Scientist: The site on this SprT-like domain-containing protein mixes acidic side chains, histidines, aromatic rings and an exposed strand edge. A binder has to cover the greasy parts while satisfying the polar groups it buries.

The target sequence is: MVLLTKQNLRKLYACFVRLPPFCNYRMPAPHKVTFKVVNDLDTYGWFVNDPPRIEISRLCEDFEKINETLLHEMIHCMLWYNKHKDFDAHGDKFNKYAEIVCNLYGYDKEEF

The starting nanobody is: QVQLVESVGGLVQPGDSLRLSCAASGPRHSILIRAWFRQVPGKEREFVSHIFYDGSTKYADSVEGRFTISRDSAKRTVYLQMNTLAPEDTAAYYCAASYSNNINAVRPEDYASWGQGTLVTVSS

Co-folded model of the target and the binder:
Amino acid sequence: MVLLTKQNLRKLYACFVRLPPFCNYRMPAPHKVTFKVVNDLDTYGWFVNDPPRIEISRLCEDFEKINETLLHEMIHCMLWYNKHKDFDAHGDKFNKYAEIVCNLYGYDKEEF
Amino acid sequence: QVQLVESVGGLVQPGDSLRLSCAASGPRHSILIRAWFRQVPGKEREFVSHIFYDGSTKYADSVEGRFTISRDSAKRTVYLQMNTLAPEDTAAYYCAASYSNNINAVRPEDYASWGQGTLVTVSS
């Protein structure tokens, strides 16, 4: 049982920042990130910089999709926080970490 | 990368209206901006309009008041309603998507994904 709430998203973020690959990089402290739950019918989630915010849509129907989406947005957050200019693109750096996350957590790279 | 496909454009007369659509498929992550650009042969792509994830919109001065951008998230589709068309609106129209939160994303290089374009001709 997982309620999609901003409080639970922060707790999941706090767990993931202590796990690979994020544990190897600077990440904003969990209390410094805003979390929102939204009712979007198209997009699973977003990372918005300055100030850092992660939004997850109720389109995410289960715990696995919530985690997958949160991890996806955490890659953008990591790249942004570590000053990569292409933090908001799905370019080579994003794809490198996306592949690592998919391999570690068992996600489909084509859908991630 | 998200894939974008524009509707078929058309040949219309001055004063006519035309509605373009742009359907997205593929990954559902992180798209913050959907936009329309246009290009006349020999010129650079020109910003027409964009719509942010929160529904706010922006228009080029040349189209404001005549064109309206809108979004149907359930269909993953954005629309460009073009009213009061004039010969100067003749161009290839492209839809585009950006993953960034750049509220001034009016340059083609601000966009990561592009459709193939569709021709709109307003007879002179």

How do they meet?

Colleague: Every structure and outcome here is computed, and none reflects a measured affinity. Numbering runs sequentially along each chain, without an antibody scheme. The binder's CDR1, from Arg28 to Leu32, lies along target Tyr44, Gly45 and Trp46, pairing backbones with the first two. In CDR2, Tyr53 rests on target Trp46 and Val48, while CDR3 reaches target Asp88 and His90.

Scientist: Would p.Ile31Val, in CDR1, make a stronger or a weaker candidate?

Colleague: Stronger, the prediction suggests, so it becomes the running best. Either residue hydrogen bonds to target Trp46 through its own backbone, which leaves the gain unexplained locally. Elsewhere, binder Tyr53 picks up packing and a hydrogen bond with target Glu55, which may contribute.

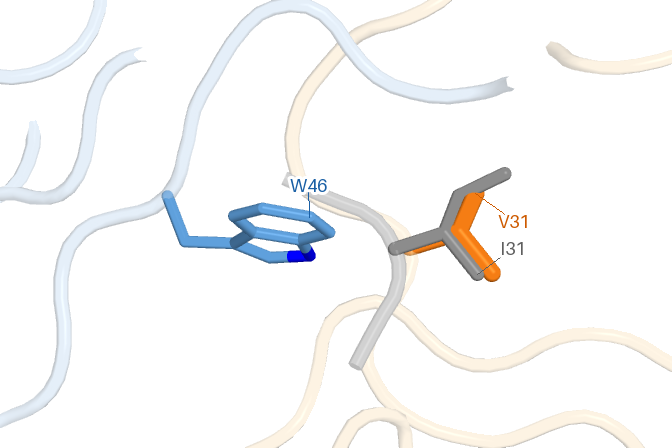
The p.Ile31Val edit beside target Trp46, with the old side chain gray, the new one orange and the target blue. Only one of the repeated predictions is pictured each time, with dashes for its possible hydrogen bonds; the text goes by what most predictions agree on, which may be fewer bonds.

Scientist: What is your best estimate for p.Tyr53Asp: does it strengthen, weaken or preserve binding?

Colleague: It greatly weakens predicted binding. The binder's tyrosine lies against target Trp46, Val48 and Glu55 and hydrogen bonds to target Arg53 and Glu55. With aspartate, no reliable pose emerges. Losing the ring and bringing a negative charge near Glu55 probably both hurt.

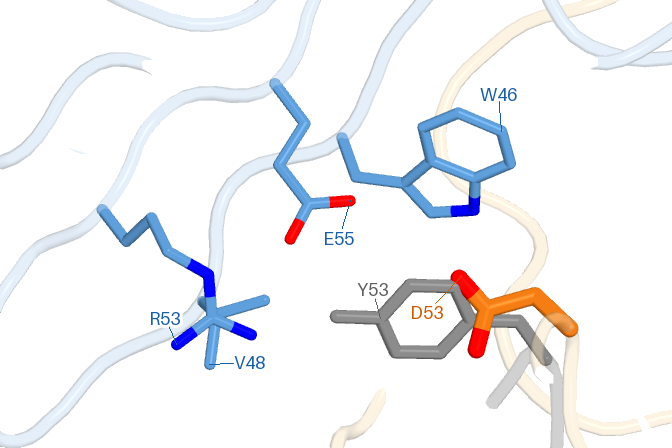
The p.Tyr53Asp edit with target Trp46, Val48, Arg53 and Glu55.

Scientist: Is p.Arg28Tyr + p.Tyr99Asp worth pursuing for binding?

Colleague: No, it is predicted to bind far worse. Binder Arg28 hydrogen bonds to the target backbone at Leu41 and Asp42 and leans on Asp42 and Tyr44, while Tyr99 in CDR3 covers target His90. The candidate cannot be placed with confidence, and the blame cannot be divided between its edits.

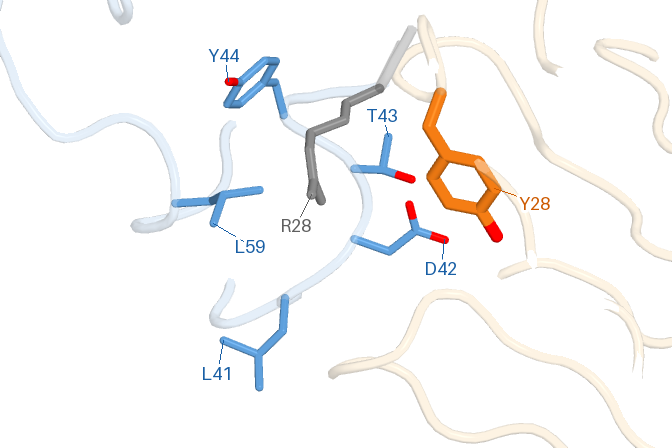
The p.Arg28Tyr edit, laid onto the earlier design's pose, near target Leu41, Asp42 and Tyr44.

Scientist: Would p.Arg28Asn alone be stronger or weaker?

Colleague: Much weaker, by prediction, with no dependable pose. Asparagine can donate hydrogen bonds, but it is neutral and probably too short to reach the target backbone at Leu41 and Asp42 as arginine does.

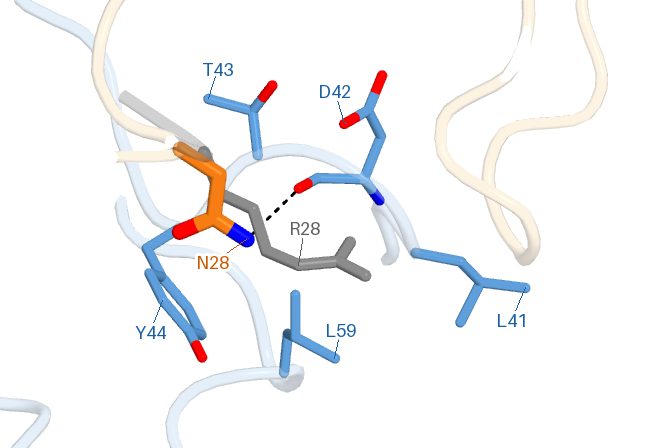
The p.Arg28Asn edit near target Leu41, Asp42 and Tyr44.

Scientist: Does p.Arg28Lys strengthen, weaken or preserve binding?

Colleague: It weakens it sharply, by this estimate, and the new contacts are uncertain. Lysine keeps the positive charge, so charge near target Asp42 seems insufficient. Arginine's flat guanidinium group can donate hydrogen bonds to several backbone carbonyls in a geometry that lysine's amine may not reproduce.

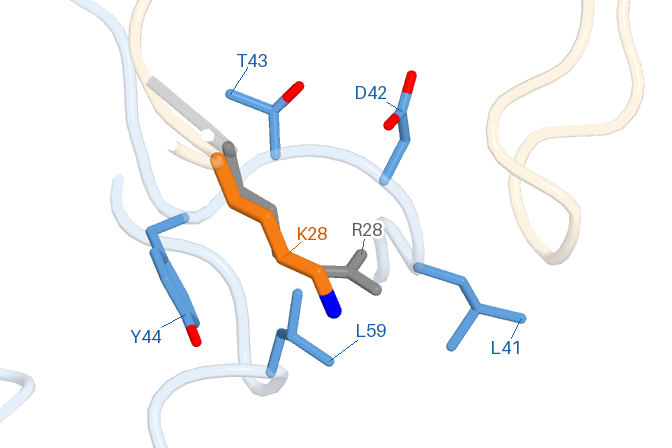
The p.Arg28Lys edit beside target Leu41, Asp42 and Tyr44.

Scientist: Is p.Leu32Tyr worth pursuing?

Colleague: Not for binding, which is predicted to be about unchanged, so leucine stays. Both side chains sit against target Trp46, and tyrosine adds a hydrogen bond to the backbone of target Phe47. Binder Arg34 gains a salt bridge to target Asp42 and binder Ser73 engages target Leu41, but binder Tyr53 loses its hydrogen bond to target Arg53. Extra contacts need not add up to a gain.

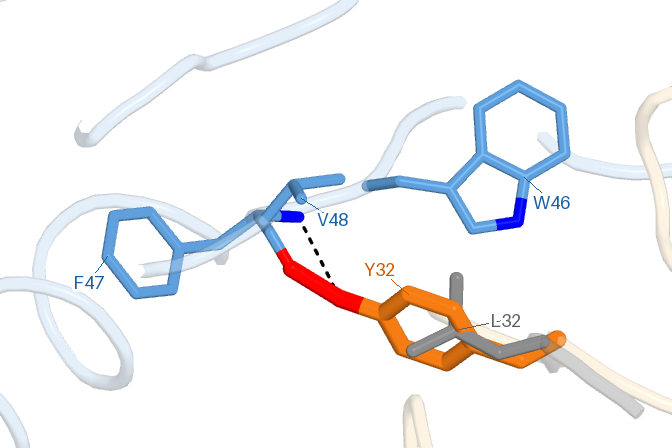
The p.Leu32Tyr edit with target Trp46, Phe47 and Val48.

Scientist: Would p.His29Phe + p.Asn101Tyr be a stronger or a weaker candidate?

Colleague: Far weaker, as modelled. Binder His29 nestles among target Tyr44, Thr69 and His72. In CDR3, Asn101 hydrogen bonds to target Asn49 and, through its backbone, to target Asp88. The larger rings may crowd these partly polar sites, but there is no trustworthy pose, and either edit could be responsible.

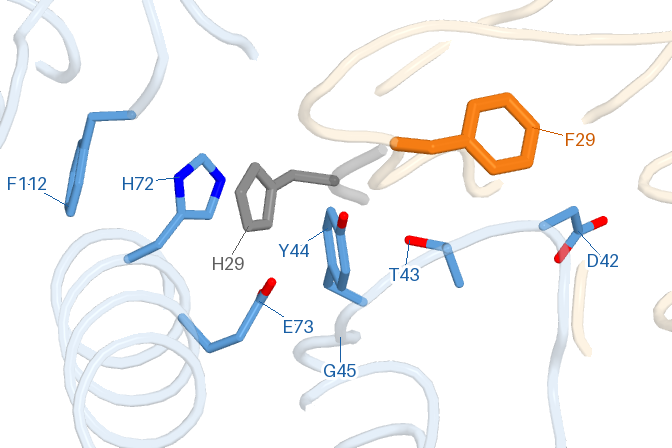
The p.His29Phe edit among target Tyr44, His72 and Phe112.

Scientist: What is your estimate for p.Ser30Thr?

Colleague: It weakens computed binding severely. Binder Ser30 pairs its backbone with target Gly45 and hydrogen bonds to His72, Glu73 and His76 on a target helix. Threonine keeps the hydroxyl yet yields no convincing pose. Its extra methyl, branching right beside the backbone, may not fit there.

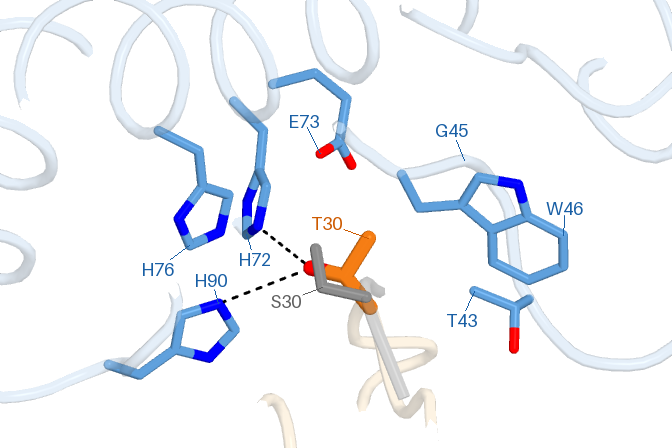
The p.Ser30Thr edit with target Gly45, His72, Glu73 and His76.

Scientist: Is p.Arg28Glu a candidate to pursue?

Colleague: No, it is expected to bind far worse, and its placement is unresolved. Glutamate's side chain cannot donate arginine's hydrogen bonds to the target backbone, and its charge probably repels target Asp42.

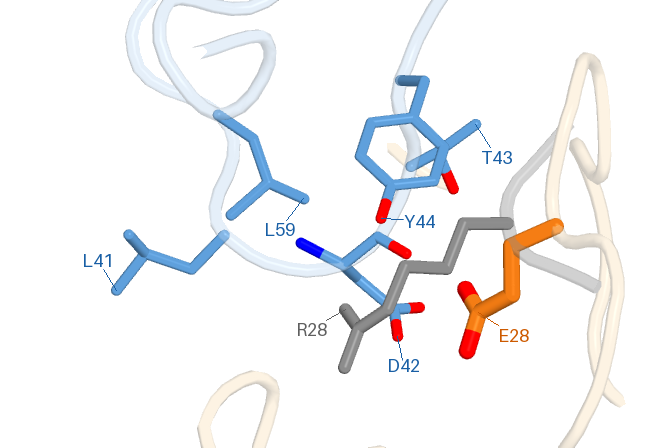
The p.Arg28Glu edit near target Leu41, Asp42 and Tyr44.

Scientist: Would p.Tyr53Trp come out stronger or weaker?

Colleague: Weaker in the prediction, though less drastically than aspartate. Tryptophan is still aromatic, but it is bulkier and lacks the hydroxyl that suits target Arg53 and Glu55. With no secure pose, I can only infer that this spot prefers tyrosine's shape and polar tip.

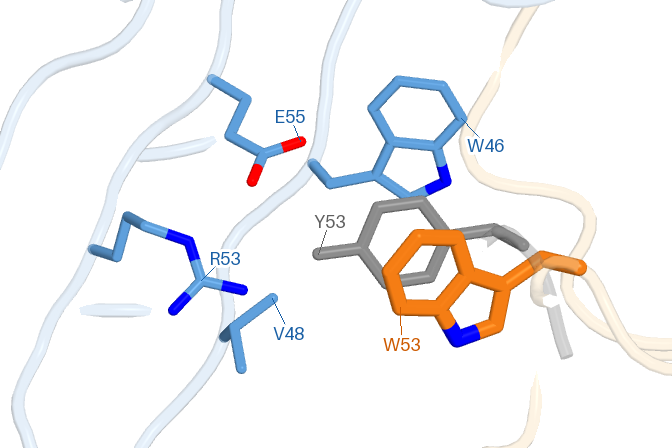
The p.Tyr53Trp edit with target Trp46, Val48, Arg53 and Glu55.

Scientist: Do you expect p.Arg28Val to strengthen, weaken or preserve binding?

Colleague: To weaken it greatly, by this estimate. Valine gives no credible pose. Short and nonpolar, it presumably can neither stretch along target Asp42 and Tyr44 nor replace arginine's side-chain hydrogen bonds. The running best still carries only p.Ile31Val.

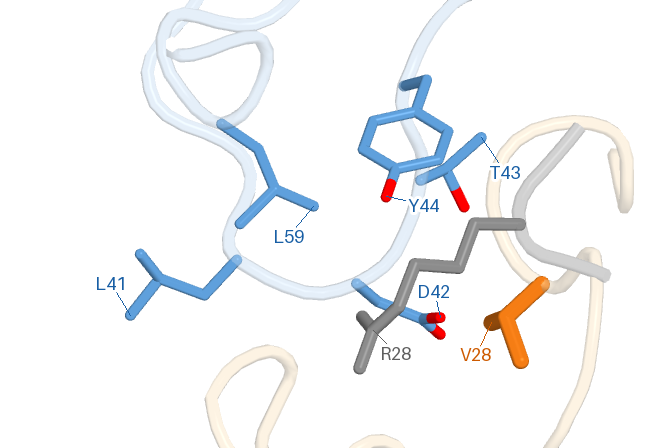
The p.Arg28Val edit, laid onto the earlier design's pose, near target Leu41, Asp42 and Tyr44.

Scientist: Is p.Ser30His + p.Tyr99Asn worth pursuing?

Colleague: Yes, it is predicted to bind far better, and both edits enter the running best. Binder His30 keeps serine's hydrogen bonds to target Gly45 and Glu73. It gives up those to target His72 and His76, but forms new ones to Asp88 and the Phe47 backbone, while its ring fits against Phe47, Glu73 and His76. Binder Asn99 only grazes target Asp88, Ala89 and His90, where tyrosine rested on His90.

Elsewhere, binder His29, Arg34 and Ser73 gain contacts with target Phe112, Asp42 and Leu41, respectively, and binder Tyr53 lets go of target Glu55. Histidine's blend of packing and polar bonding is a plausible cause, but this pair alone cannot establish that.

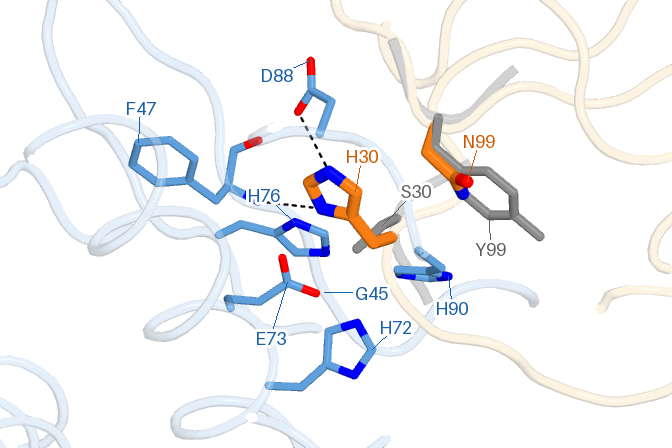
The p.Ser30His + p.Tyr99Asn edits with target Phe47, Glu73, His76, Asp88 and His90.

Scientist: On that background, would p.Tyr53Arg be stronger or weaker?

Colleague: Much weaker, according to the prediction. The binder's tyrosine still covers target Trp46 and Val48 and hydrogen bonds to target Arg53. Arginine, which leaves the pose uncertain, removes the ring and probably sets two positive charges side by side.

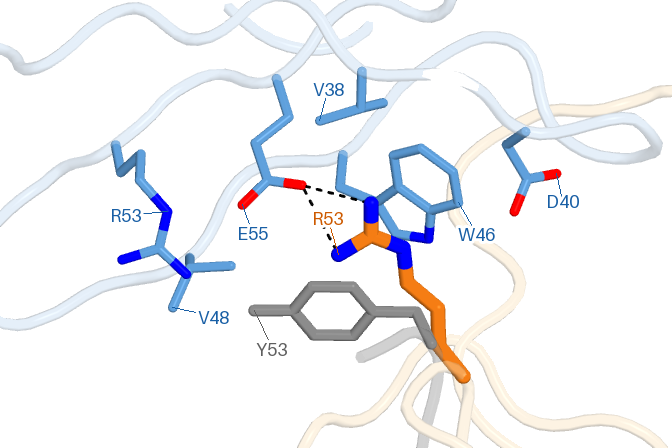
The binder's p.Tyr53Arg edit with target Trp46, Val48, Arg53 and Glu55.

Scientist: How do you estimate p.Tyr53Asn + p.Asn101Lys affects binding?

Colleague: It weakens modelled binding heavily, with no reliable arrangement of the complex. Asparagine probably cannot cover target Trp46 and Val48 as tyrosine does, and lysine may disrupt binder Asn101's hydrogen bond to target Asn49. Their separate effects are unknown.

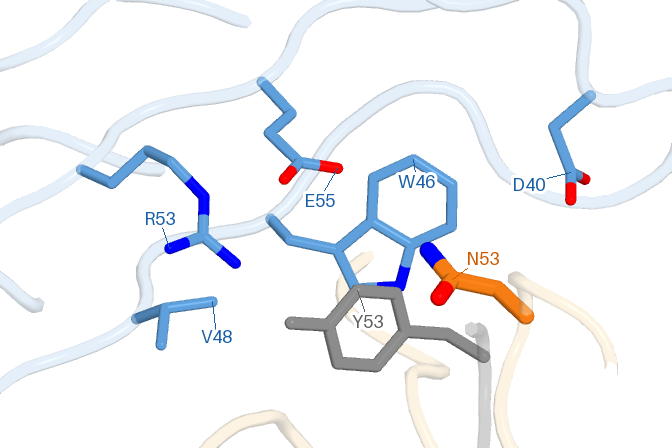
The p.Tyr53Asn edit beside target Trp46, Val48 and Arg53.

Scientist: Does p.Tyr53Ser merit pursuing?

Colleague: No, its predicted binding is far worse, and no clear pose results. Serine has a hydroxyl, but tyrosine's ring appears necessary both to contact target Trp46 and to carry that hydroxyl out toward target Arg53.

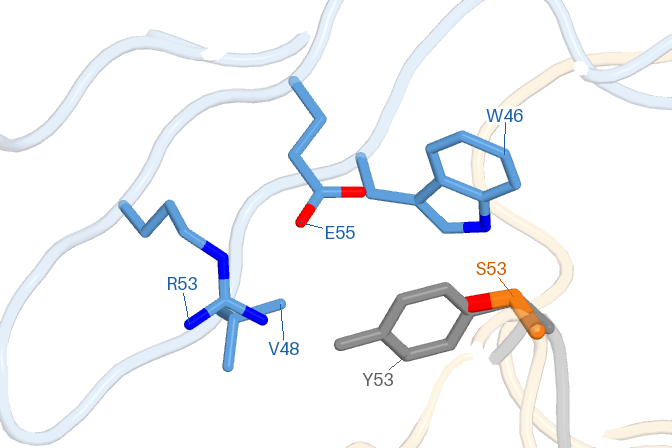
The p.Tyr53Ser edit with target Trp46, Val48, Arg53 and Glu55.

Scientist: Would p.Leu32Phe make a stronger or a weaker candidate?

Colleague: Far stronger, as computed, and it becomes the running best. Leucine touches target Trp46, whereas phenylalanine spans both Trp46 and Val48, and binder His30 now also presses against target Asp88. Binder Tyr53 leaves Val48, and the binder's framework loses Arg71's salt bridge to target Asp40 and Ser73's hydrogen bond to target Leu41.

Better coverage of the hydrophobic patch seems to outweigh those losses. Tyrosine's lack of benefit here could reflect the cost of burying its hydroxyl, but that candidate has Ser30 and Tyr99, so the comparison is imperfect.

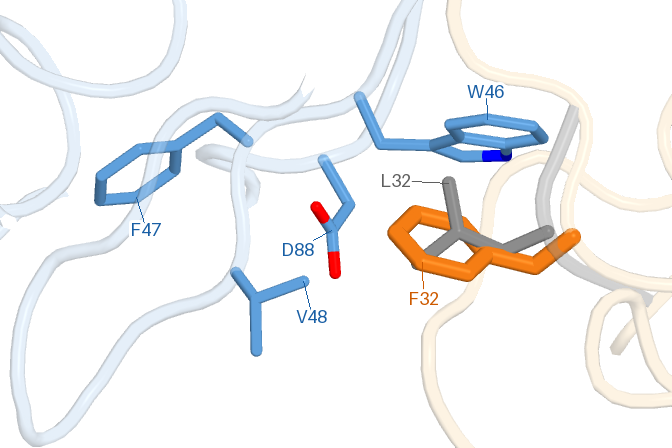
The p.Leu32Phe edit with target Trp46, Phe47, Val48 and Asp88.

Scientist: Does p.Asn99Tyr strengthen, weaken or preserve binding?

Colleague: It preserves it, by this estimate, so Asn99 stays. Tyrosine restores packing against target His90, where asparagine only brushes Asp88 and His90. Since undoing this edit matters so little, His30 probably accounts for the earlier pair's gain.

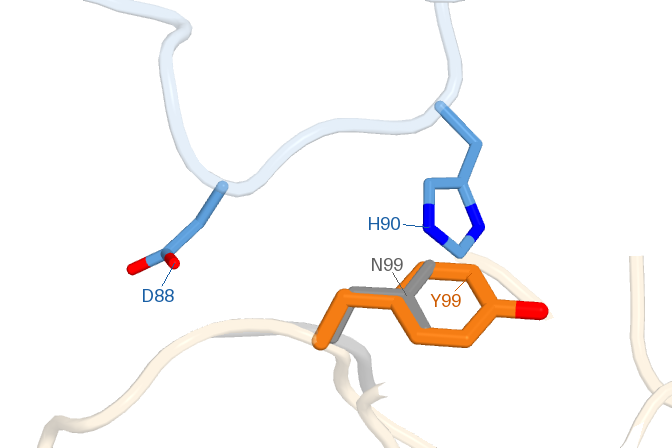
The p.Asn99Tyr edit beside target Asp88 and His90.

Scientist: Is p.Val31Ile worth pursuing?

Colleague: Not for binding; the prediction is about the same, and Val31 stays. The hydrogen bond from this residue's backbone to target Trp46 persists either way. Valine's early advantage apparently depends on the surrounding sequence, in a way these contacts do not explain.

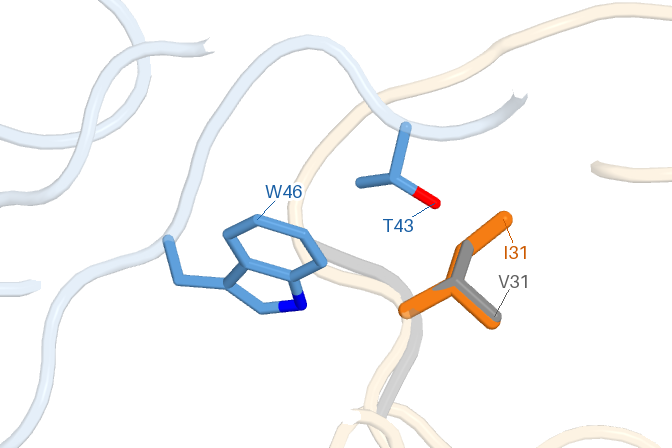
The p.Val31Ile edit near target Thr43 and Trp46.

Scientist: Would p.His30Ile be stronger or weaker?

Colleague: Far weaker, by prediction, with no settled pose. Isoleucine cannot make histidine's side-chain hydrogen bonds to target Glu73, Asp88 and the Phe47 backbone. Like threonine, it also branches beside the backbone, which serine and histidine do not, so both shape and polarity may count.

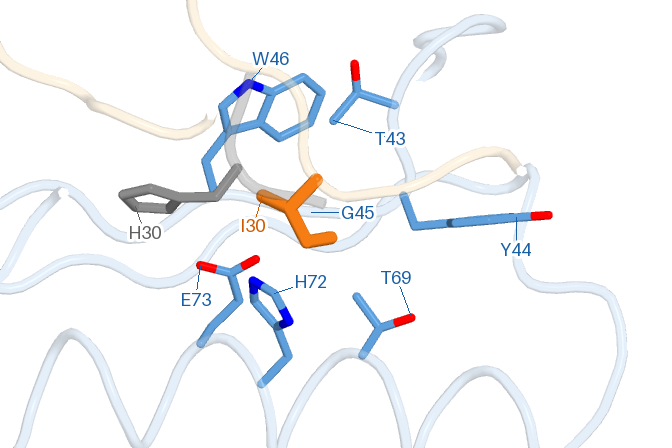
The p.His30Ile edit with target Gly45, His72 and Glu73.

Scientist: Which design is best overall?

Colleague: The one carrying p.Ser30His + p.Ile31Val + p.Leu32Phe + p.Tyr99Asn. It is predicted to bind far better than the start, with a confidently modelled interface.

Its sequence is: QVQLVESVGGLVQPGDSLRLSCAASGPRHHVFIRAWFRQVPGKEREFVSHIFYDGSTKYADSVEGRFTISRDSAKRTVYLQMNTLAPEDTAAYYCAASNSNNINAVRPEDYASWGQGTLVTVSS

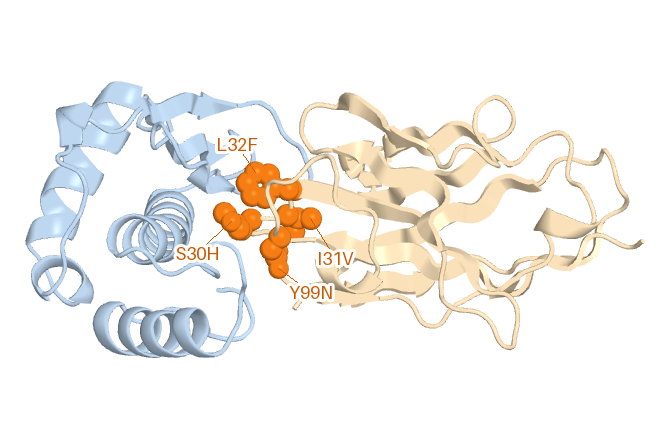
The whole final complex, with the target pale blue, the binder pale orange and side chains that differ from the start as orange spheres.

Scientist: So what does this target want from a binder?

Colleague: The predictions favor a CDR1 that pairs its backbone with target Tyr44 and Gly45 and matches a side chain to each neighboring patch. That means arginine at binder position 28 for the target's Asp42 loop, histidine at 30 for target Glu73, His76 and Asp88, and phenylalanine at 32 over target Trp46 and Val48. In CDR2 they favor Tyr53, with its ring on target Trp46 and its hydroxyl, in the final design, at target Glu55.

Binder His29 packs among target Tyr44, Thr69, His72 and Phe112, and binder Arg34 and Arg76 form salt bridges with target Asp42, though no candidate isolates their contributions. Binder positions 31 and 99 look more forgiving, accepting valine or isoleucine and asparagine or tyrosine, respectively.

The predictions argue against replacing the binder's Arg28 or Tyr53, even with lysine or tryptophan, respectively, and against side chains that branch beside the backbone at position 30.